# Side-chain replacements in an antibody Fv against the Gag protein of Dreissena polymorpha

The target was the Gag protein of Dreissena polymorpha.

Target sequence: MERRFGSKELPETSRAKFQQATQQPGETLEDWADRVSTLATPAFRDLPDQFGQREAVSKFCQFCIDREAGKHVCFERPRTIQQAVDLVRHHQYVTQVVDGKKAKNMIKK

Starting Fv, numbered sequentially along each chain: VH: QVQLQESGPGLVKPSQTLSLTCSFSGFSGSFSDVDAGWIRQPSGKGLEWLAHIDEDGLTEYNPSLKSRLTISKDTSKNQVSLKITSVTAADTAVYFCARSENFEGEYGSWGQGTLVTVSS VL: DIQMTQSTSSLSASVGDRVTITCRASQSVGFSLNWYQQKPGKAVKLLIYWTDRLQSGVPSRFSGSGSGTDYTLTISSLQQEDFATYFCQQSLSLPWTFGQGTKLEIK

The predicted pose of the binder on its target:
Amino acid sequence: MERRFGSKELPETSRAKFQQATQQPGETLEDWADRVSTLATPAFRDLPDQFGQREAVSKFCQFCIDREAGKHVCFERPRTIQQAVDLVRHHQYVTQVVDGKKAKNMIKK
Amino acid sequence: QVQLQESGPGLVKPSQTLSLTCSFSGFSGSFSDVDAGWIRQPSGKGLEWLAHIDEDGLTEYNPSLKSRLTISKDTSKNQVSLKITSVTAADTAVYFCARSENFEGEYGSWGQGTLVTVSS
Amino acid sequence: DIQMTQSTSSLSASVGDRVTITCRASQSVGFSLNWYQQKPGKAVKLLIYWTDRLQSGVPSRFSGSGSGTDYTLTISSLQQEDFATYFCQQSLSLPWTFGQGTKLEIK
């Protein structure tokens, strides 16, 4: 007697998991990037590598918790998810400098 | 100013192949960099995306048409073409070509459309 | 497939009115939500891309917004030339899909 859990995940299920994914509270940019890449592989296995890569970059950028940084980086059209990570981190660094001054000026009490 | 113009047969018999051509003019830069797609609208109905071809020649198709679609780009003629095989009355629609300008799938420039009727 | 729903198929309004057209996605499409204007015999025109970005050459009375899965197109003061059919469209996930349209009519 053999116990089999070998049913292959259907492509629709893999695409659904990818489509629903967003960066979670406490998840780092790197962990989010890794998770997007992991979800994209089965979701787009039957498509050219360039398509899967574009979808992963788009998912990463558009569904960051830091929506302003993600939106900005999408317009820079990074070609790899690592480029997207680097750009989001850079935007967050620059924004902290600028918004630190802005937040300081707005803190009254 | 980018201009797109569709050219098609007007009338096609069932089971035949529908061929459409979109001619581009007024664009800047190389035509090989153009992202383009085809959208159709049956009479009194909504818009249905059909196919897209990007600057690298990568093609994407609406799966609902079961691979009856072929999109291609001819850089020597500044044209994008669509073929639909084995047409039926359900393929009767106005067909538009369009160009993506800001992001893939976001169509900033459209042709005026060409009516294709599938009838005996 | 992501379904885009425009629950209002026809809307009547007068010149000068503020008009809001809504669109709901069956799941979040992020920022990848676009609005188009269609008039008979004319090329379709992109109005708003990426939820709230105004396309070049489109009057500033047009604006867009989104929250969750709900997206809106607003015309702040309706003009005679704005009577048309309006479509939302998601460009996040293939196949890219359109709403069924909202026809904006005089009166």
């Amino acid at each position: 007697m053999e116990r089999r859990f070998g049913s292959k995940e259907l492509p629709e299920t893999s695409r659904a998991k990818f489509q629903q994914a967003t960066q979670q509270p406490g998840e780092t940019l790197e962990d989010w990037a890794d998770r997007v890449s992991t979800l994209a592989t089965p979701a787009f296995r039957d498509l050219p590598d360039q398509f899967g890569q574009r979808e992963a970059v788009s998912k990463f950028c558009q569904f960051c918790i830091d929506r302003e940084a993600g939106k900005h980086v999408c317009f820079e059209r990074p070609r790899t998810i690592q480029q997207a990570v680097d750009l989001v981190r850079h935007h967050q660094y620059v924004t902290q400098v600028v918004d630190g001054k802005k937040a300081k000026n707005m803190i009254k009490k | 100013q980018v201009q797109l113009q569709e050219s098609g047969p007007g009338l096609v018999k069932p089971s035949q192949t529908l061929s459409l051509t979109c001619s581009f003019s007024g664009f800047s830069g190389s035509f090989s960099d153009v992202d383009a797609g085809w959208i159709r609208q049956p009479s009194g109905k909504g818009l249905e995306w059909l196919a897209h071809i990007d600057e690298d020649g990568l093609t994407e198709y609406n799966p609902s048409l079961k691979s009856r679609l072929t999109i291609s780009k001819d850089t020597s003629k500044n044209q994008v073409s669509l073929k639909i095989t084995s047409v039926t009355a359900a393929d009767t629609a106005v067909y538009f070509c369009a160009r993506s300008e800001n992001f893939e799938g976001e169509y900033g420039s459209w042709g005026q459309g060409t009516l294709v009727t599938v009838s005996s | 497939d992501i379904q885009m729903t425009q629950s209002t198929s026809s809307l009547s309004a007068s010149v000068g009115d503020r008009v809001t057209i809504t669109c709901r996605a069956s799941q979040s499409v992020g920022f990848s939500l676009n609005w188009y204007q269609q008039k008979p015999g004319k090329a379709v025109k992109l109005l708003i891309y990426w939820t709230d970005r105004l396309q070049s050459g489109v009057p500033s009375r047009f604006s867009g917004s989104g929250s969750g899965t709900d997206y809106t197109l607003t015309i702040s003061s309706l003009q005679q030339e704005d009577f048309a059919t309006y479509f939302c469209q998601q460009s996040l996930s293939l196949p890219w899909t359109f709403g069924q349209g909202t026809k904006l009519e005089i009166k």

All structures and binding effects described here were predicted by computation, and none was measured experimentally.

## 1. Light-chain Gly30 and Phe31

The first variant changed light-chain glycine 30 to valine and phenylalanine 31 to glutamate, both in CDR-L1. Gly30 had grazed target Gln62 and Phe63, while Phe31 had rested against target Gln62, Arg67 and Lys71 and made a backbone hydrogen bond to Gln62.

Predicted binding was far weaker, and the starting design remained the current lead. The variant could not be placed reliably on the target. Glutamate may have been a poor substitute for the ring despite the nearby positive charges, or valine may have crowded the loop.

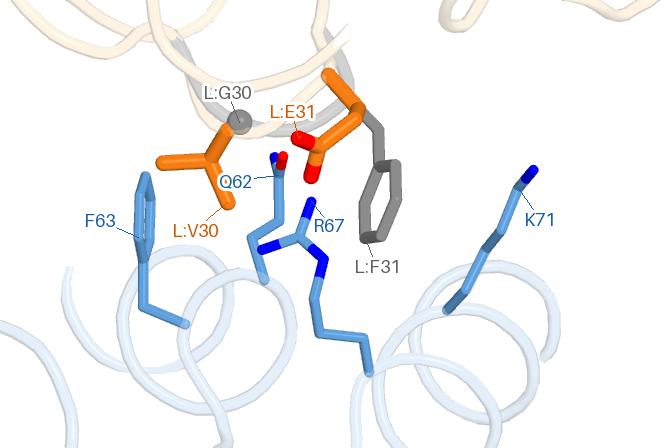
Light-chain glycine 30 to valine and phenylalanine 31 to glutamate, overlaid on the earlier pose, with old side chains gray, new ones orange and target Gln62, Phe63, Arg67 and Lys71 blue. These views use one predicted model apiece and draw its polar contacts as dashes; the discussion ignores those that don't recur across predictions.

## 2. Heavy-chain Asp54 and Glu104

Heavy-chain aspartate 54 to phenylalanine in CDR-H2 was paired with glutamate 104 to aspartate in CDR-H3. Both original residues had formed salt bridges with target Arg54.

The pair was predicted to strengthen binding, and this variant became the current lead. Both bridges gave way to marginal contacts, Phe54 with target Phe51 and Arg54, and Asp104 with Arg54. Light-chain Tyr49 gained contact with target Phe75, and heavy-chain Glu60 lost its packing against target Phe51. An aromatic ring may suit the neighborhood of Phe51, but the contacts did not clearly explain the gain or assign it to either replacement.

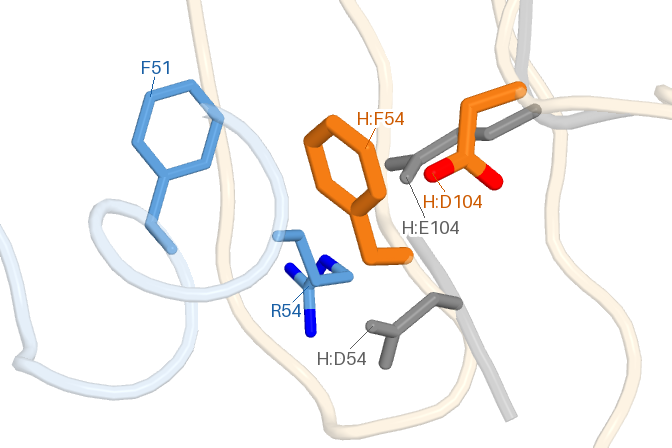
Heavy-chain aspartate 54 to phenylalanine and glutamate 104 to aspartate, with target Phe51 and Arg54.

## 3. Heavy-chain Glu101 and Phe103

Within CDR-H3, heavy-chain glutamate 101 was changed to arginine and phenylalanine 103 to threonine. Glu101 had made no persistent target contact, whereas Phe103 had lain against target Cys74, Phe75 and Arg77.

Predicted binding was weaker than for the current lead. Thr103 hydrogen-bonded to target Arg77 but lost the ring's packing, and light-chain Arg53 sat near the like charge of target Lys71. The hydrogen bond probably did not repay the lost nonpolar contact, although Arg101 may also have contributed.

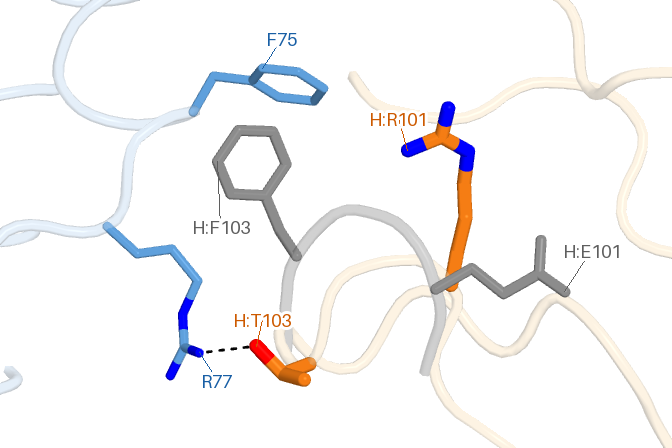
Heavy-chain glutamate 101 to arginine and phenylalanine 103 to threonine, with the old binder overlaid on the new pose beside target Phe75 and Arg77.

## 4. Light-chain Asp52 and Leu94

This variant combined light-chain aspartate 52 to glutamate in CDR-L2 with leucine 94 to isoleucine in CDR-L3. Asp52 had formed a salt bridge with target Lys71, and Leu94 had contacted target Phe51.

Predicted binding was essentially unchanged, so the current lead was retained. Glu52 kept the bridge, while Ile94 left Phe51 and only brushed target Arg15 and Gln19. Preserving charge at one position and hydrophobicity at the other appeared to be tolerated.

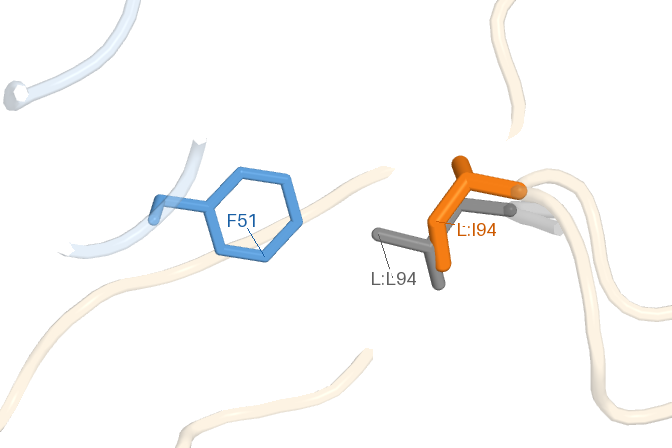
Light-chain leucine 94 to isoleucine, with target Phe51.

## 5. Heavy-chain Asn102 and light-chain Leu92

Heavy-chain asparagine 102 to glutamine in CDR-H3 accompanied light-chain leucine 92 to valine in CDR-L3. Asn102 had made a backbone hydrogen bond to target Arg77, and Leu92 had leaned on target Phe63.

Together the replacements were predicted to weaken binding. Both contacts survived, heavy-chain Phe54 settled against target Phe51, and light-chain Arg53 approached target Lys71. The shorter valine may have filled the space beside Phe63 less well, though its effect was not isolated.

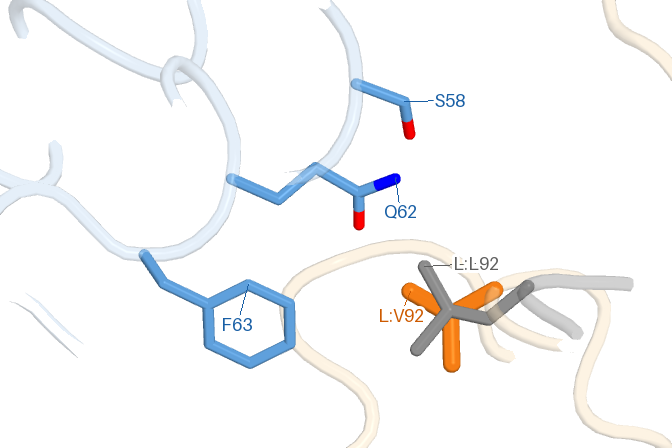
Light-chain leucine 92 to valine, with target Ser58, Gln62 and Phe63.

## 6. Heavy-chain Asp56 and Phe103

The replacements were heavy-chain aspartate 56 to threonine in CDR-H2 and phenylalanine 103 to leucine. Asp56 had formed a salt bridge with target Arg54, and Phe103 had covered target Cys74, Phe75 and Arg77.

The variant had weaker predicted binding and was set aside. Thr56 only skimmed target Gln50, and Leu103 kept its packing with Arg77 alone. Loss of the charge pair, the aromatic contact or both could account for the decline.

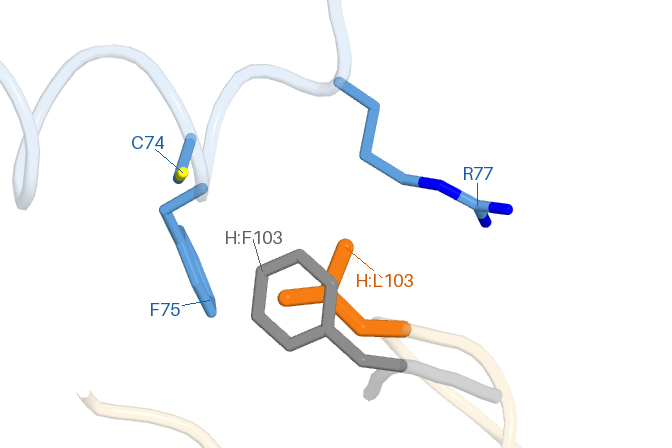
Heavy-chain phenylalanine 103 to leucine, with target Cys74, Phe75 and Arg77.

## 7. Heavy-chain Asn102

Heavy-chain asparagine 102, which had made a backbone hydrogen bond to target Arg77, was changed to glycine.

Predicted binding stayed about the same, and the replacement was not carried forward. Gly102 preserved the bond, and heavy-chain Asp104 gained a salt bridge with Arg77. The asparagine side chain seemed dispensable, as would be expected for a main-chain contact.

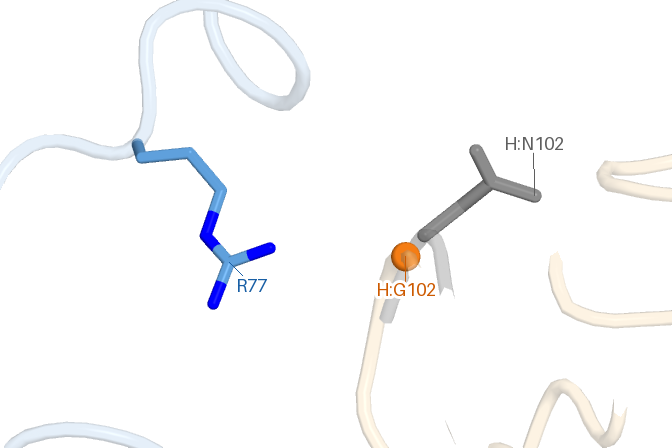
Heavy-chain asparagine 102 to glycine, with target Arg77.

## 8. Heavy-chain Phe103

Heavy-chain phenylalanine 103 to valine was tested alone. The ring had spanned target Cys74, Phe75 and Arg77.

This replacement was predicted to weaken binding greatly. Val103 reached only Phe75, and light-chain Trp50 lost contact with target Gln62. New interactions, including a salt bridge between heavy-chain Asp104 and target Arg77, did not compensate. The isolated change suggested that this patch needs a broad side chain, though the contacts did not explain why valine fared worse than the threonine-containing variant.

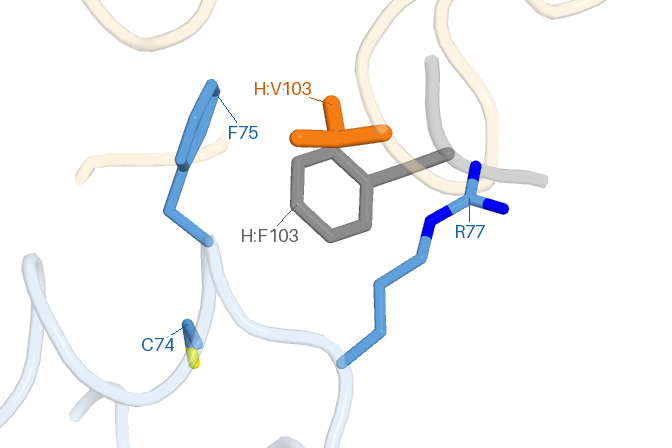
Heavy-chain phenylalanine 103 to valine, with target Cys74, Phe75 and Arg77.

## 9. Light-chain Leu92

Light-chain leucine 92, which had rested on target Phe63, was changed to phenylalanine.

Predicted binding was much weaker, and no dependable arrangement of the complex emerged. The larger, rigid ring probably did not fit against this helical surface. Together with the valine-containing variant, this suggested a site suited to the size and shape of leucine.

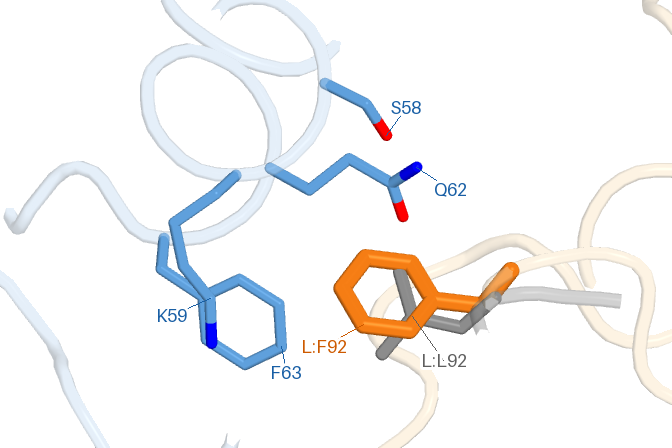
Light-chain leucine 92 to phenylalanine, with target Ser58, Lys59, Gln62 and Phe63.

## 10. Light-chain Trp50 and Ser93

Light-chain tryptophan 50 to glutamine in CDR-L2 was combined with serine 93 to asparagine in CDR-L3. Trp50 had stretched across target Gln62, Lys71, Cys74 and Phe75, and Ser93 had hydrogen-bonded to target Gln19.

The result was far weaker predicted binding, with a placement too uncertain for contacts to be assigned. Removal of the wide indole surface was a plausible cause, but an effect of Asn93 could not be excluded.

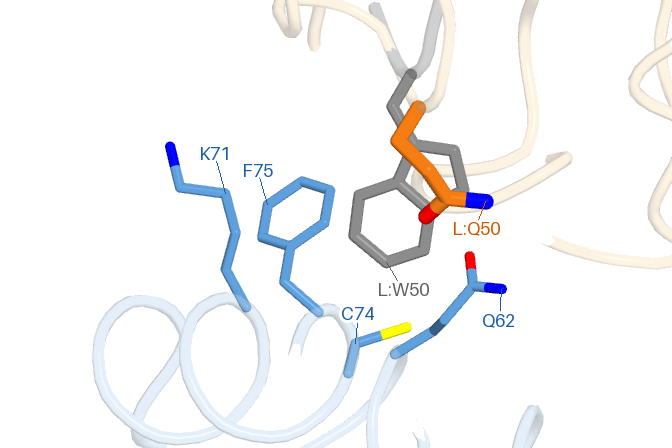
Light-chain tryptophan 50 to glutamine, with target Gln62, Lys71, Cys74 and Phe75.

## 11. Heavy-chain Asn102 and light-chain Leu92

This variant joined heavy-chain asparagine 102 to glycine with light-chain leucine 92 to phenylalanine. The original residues had provided a backbone hydrogen bond to target Arg77 and packing against target Phe63, respectively.

Binding was predicted to be far weaker, and the complex could not be modelled with confidence. Because glycine alone had been neutral and phenylalanine alone highly damaging, Phe92 was the likely cause.

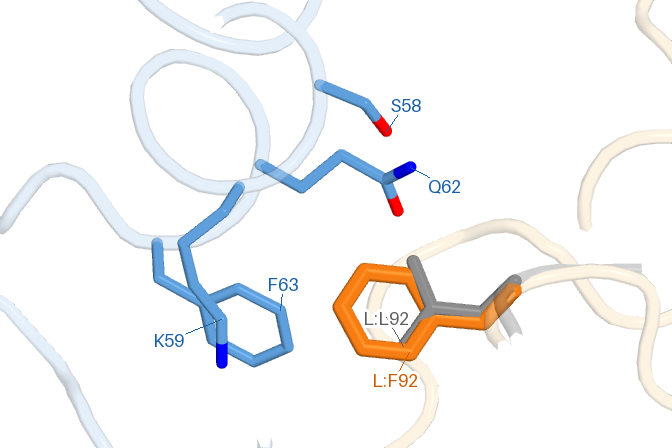
Light-chain leucine 92 to phenylalanine, beside target Ser58, Lys59, Gln62 and Phe63.

## 12. Light-chain Ser28

In CDR-L1, light-chain serine 28 was changed to glutamine. The serine had made only glancing contact with target Phe63.

Predicted binding was stronger, and the variant became the current lead. Gln28 lay against Phe63, suggesting that its longer, flexible side chain reached surface that serine could not cover.

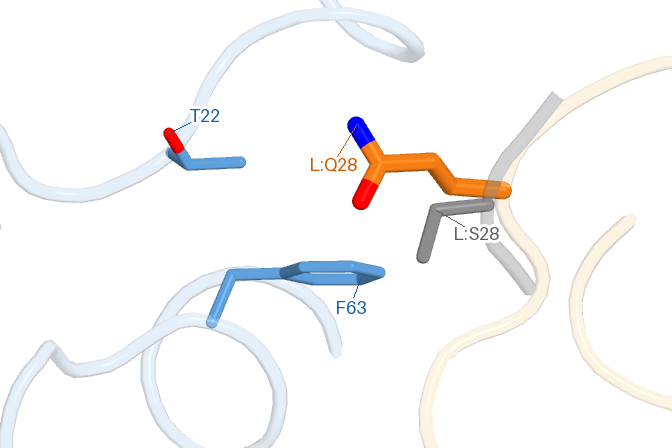
Light-chain serine 28 to glutamine, with target Thr22 and Phe63.

## 13. Heavy-chain Asn102 and light-chain Gln27

Heavy-chain asparagine 102 to aspartate was paired with light-chain glutamine 27 to threonine in CDR-L1. Asn102 had held target Arg77 through a backbone hydrogen bond, and Gln27 had grazed target Gln19.

No appreciable change in binding was predicted, and neither replacement was kept. Asp102 retained the bond and added packing and a salt bridge with Arg77, while Thr27 stayed marginal. The new charge pair may have only offset the cost of shedding water from the charged groups.

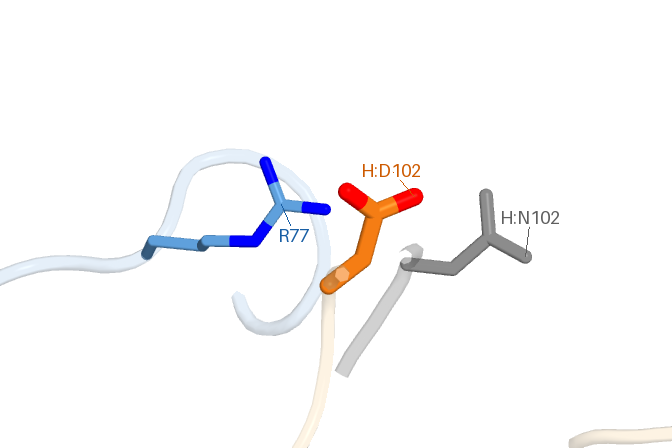
Heavy-chain asparagine 102 to aspartate, with target Arg77.

## 14. Heavy-chain Glu60

Heavy-chain glutamate 60 in CDR-H2 was changed to valine. The glutamate had lightly touched target Leu47 and Phe51.

The replacement was predicted to strengthen binding and entered the current lead. Val60 itself only brushed Phe51, but heavy-chain Phe54 now rested against target Arg54. Removing a charge from beside nonpolar target residues probably helped, perhaps by letting the loop settle more closely.

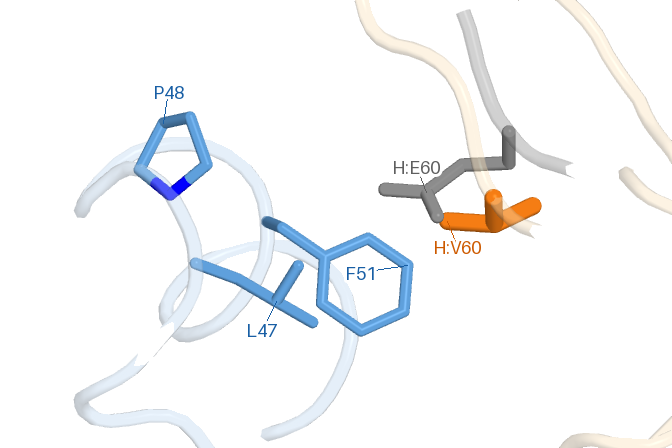
Heavy-chain glutamate 60 to valine, with target Leu47, Pro48 and Phe51.

## 15. Light-chain Gln28

Light-chain glutamine 28 was changed to tyrosine. In the model of the current lead, the glutamine had made only slight contact with target Thr22 and Phe63.

Predicted binding became much weaker. Tyr28 nevertheless lay against Phe63 and hydrogen-bonded to target Arg67, while light-chain Ser93 lost its packing with target Gln19. The bulky ring may have disturbed the neighboring loop, but the contacts did not account for so large a loss.

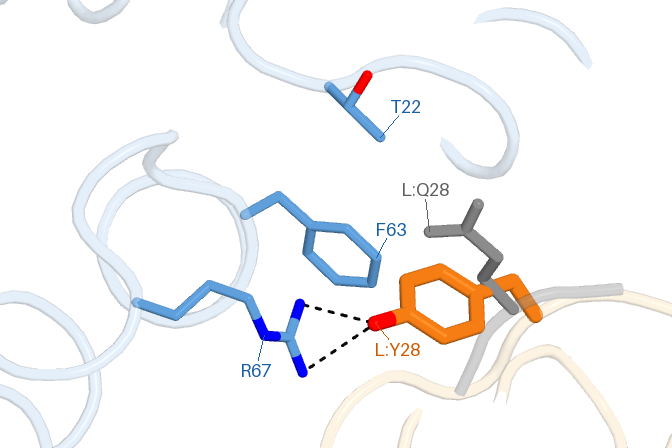
Light-chain glutamine 28 to tyrosine, with target Thr22, Phe63 and Arg67.

## 16. Heavy-chain Phe103 and light-chain Trp50

Heavy-chain phenylalanine 103 to isoleucine accompanied light-chain tryptophan 50 to asparagine. Phe103 had contacted target Phe75 and Arg77, and Trp50 had covered target Gln62, Cys74 and Phe75.

The combination was predicted to weaken binding severely. Ile103 scarcely reached Phe75, and Asn50 retained packing with that residue only. Stripping both rings from around target Phe75 probably left this patch poorly covered, although their shares of the loss could not be separated.

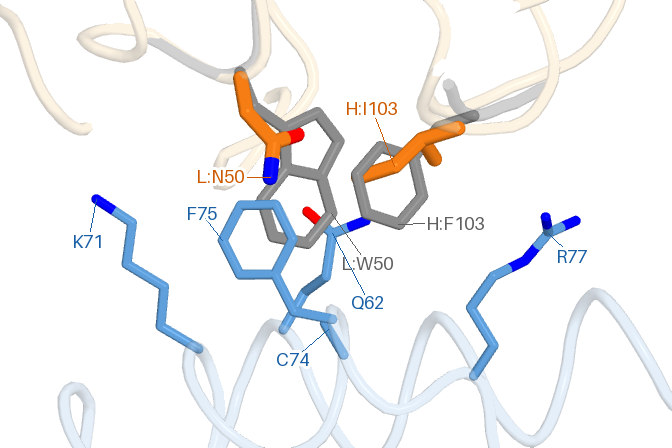
Heavy-chain phenylalanine 103 to isoleucine and light-chain tryptophan 50 to asparagine, with target Gln62, Lys71, Cys74, Phe75 and Arg77.

## 17. Light-chain Asp52

Light-chain aspartate 52, the salt-bridge partner of target Lys71, was changed to glutamine.

Predicted binding was weaker, and the current lead stood. Gln52 made only faint contact with Lys71, and heavy-chain Phe103 lost its packing against target Arg77. Since glutamate had kept the bridge in a variant with unchanged predicted binding, negative charge seemed to matter more here than length.

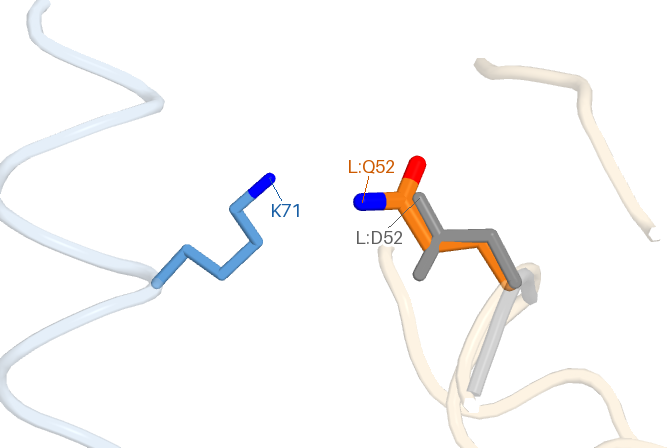
Light-chain aspartate 52 to glutamine, with target Lys71.

## 18. Light-chain Phe31 and Arg53

Light-chain phenylalanine 31 to glutamine was combined with arginine 53 to glutamate in CDR-L2. Phe31 had lain across target Gln62, Arg67 and Lys71, with a backbone hydrogen bond to Gln62. Arg53 had contacted target Phe75 while sitting near the positive charge of Lys71.

The pair was predicted to weaken binding and was not adopted. Glu53 kept the Phe75 contact and formed a salt bridge with Lys71, but Gln31 retained only the backbone bond. Lost aromatic packing probably outweighed the improved charge pairing, though neither replacement was tested alone.

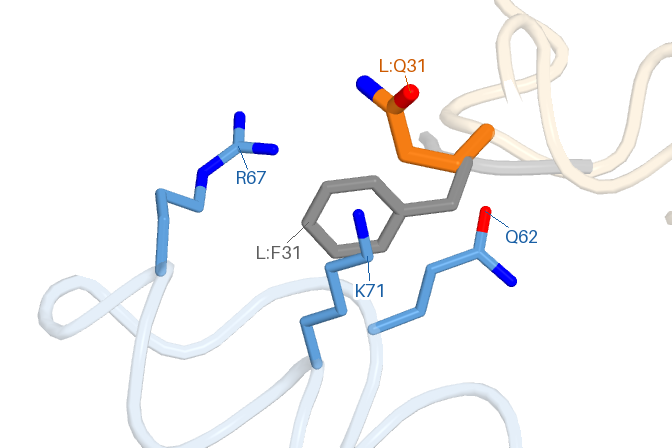
Light-chain phenylalanine 31 to glutamine, with target Gln62, Arg67 and Lys71.

## Final design and target preferences

The best design was variant 14, whose predicted binding was far stronger than that of the starting Fv and whose interface was modelled with confidence. It carried heavy-chain aspartate 54 to phenylalanine, glutamate 60 to valine and glutamate 104 to aspartate, together with light-chain serine 28 to glutamine.

Final Fv: VH: QVQLQESGPGLVKPSQTLSLTCSFSGFSGSFSDVDAGWIRQPSGKGLEWLAHIFEDGLTVYNPSLKSRLTISKDTSKNQVSLKITSVTAADTAVYFCARSENFDGEYGSWGQGTLVTVSS VL: DIQMTQSTSSLSASVGDRVTITCRASQQVGFSLNWYQQKPGKAVKLLIYWTDRLQSGVPSRFSGSGSGTDYTLTISSLQQEDFATYFCQQSLSLPWTFGQGTKLEIK

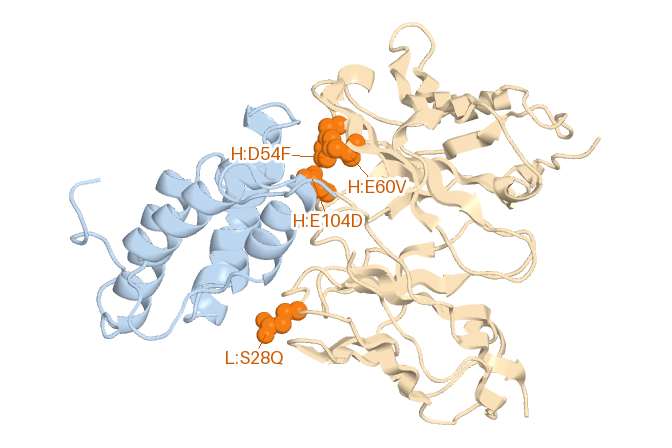
The whole final complex, with the target pale blue, the binder pale orange and side chains that differ from the start shown as orange spheres.

The predictions favored large aromatic side chains along the target surface from Gln62 to Arg77. Heavy-chain Phe103 had the most direct support, while light-chain Trp50 and Phe31 were implicated through paired replacements. Beside target Phe63, the preferred light-chain residues were a medium-sized leucine at 92 and a flexible glutamine at 28. Around target Phe51, the best model placed nonpolar groups: heavy-chain Phe54, Leu58 and Val60, and light-chain Leu94.

An acidic residue was favored at light-chain position 52, opposite target Lys71, and heavy-chain Glu55 and Asp56 paired with target Arg54 in the final model. Heavy-chain position 102 acted through its backbone and tolerated glycine or aspartate. The predictions argued against shrinking the interface aromatics, neutralizing light-chain Asp52, or placing bulky rings at light-chain positions 28 and 92. An added hydrogen bond or salt bridge did not rescue predicted binding in any variant that gave up one of those aromatic side chains.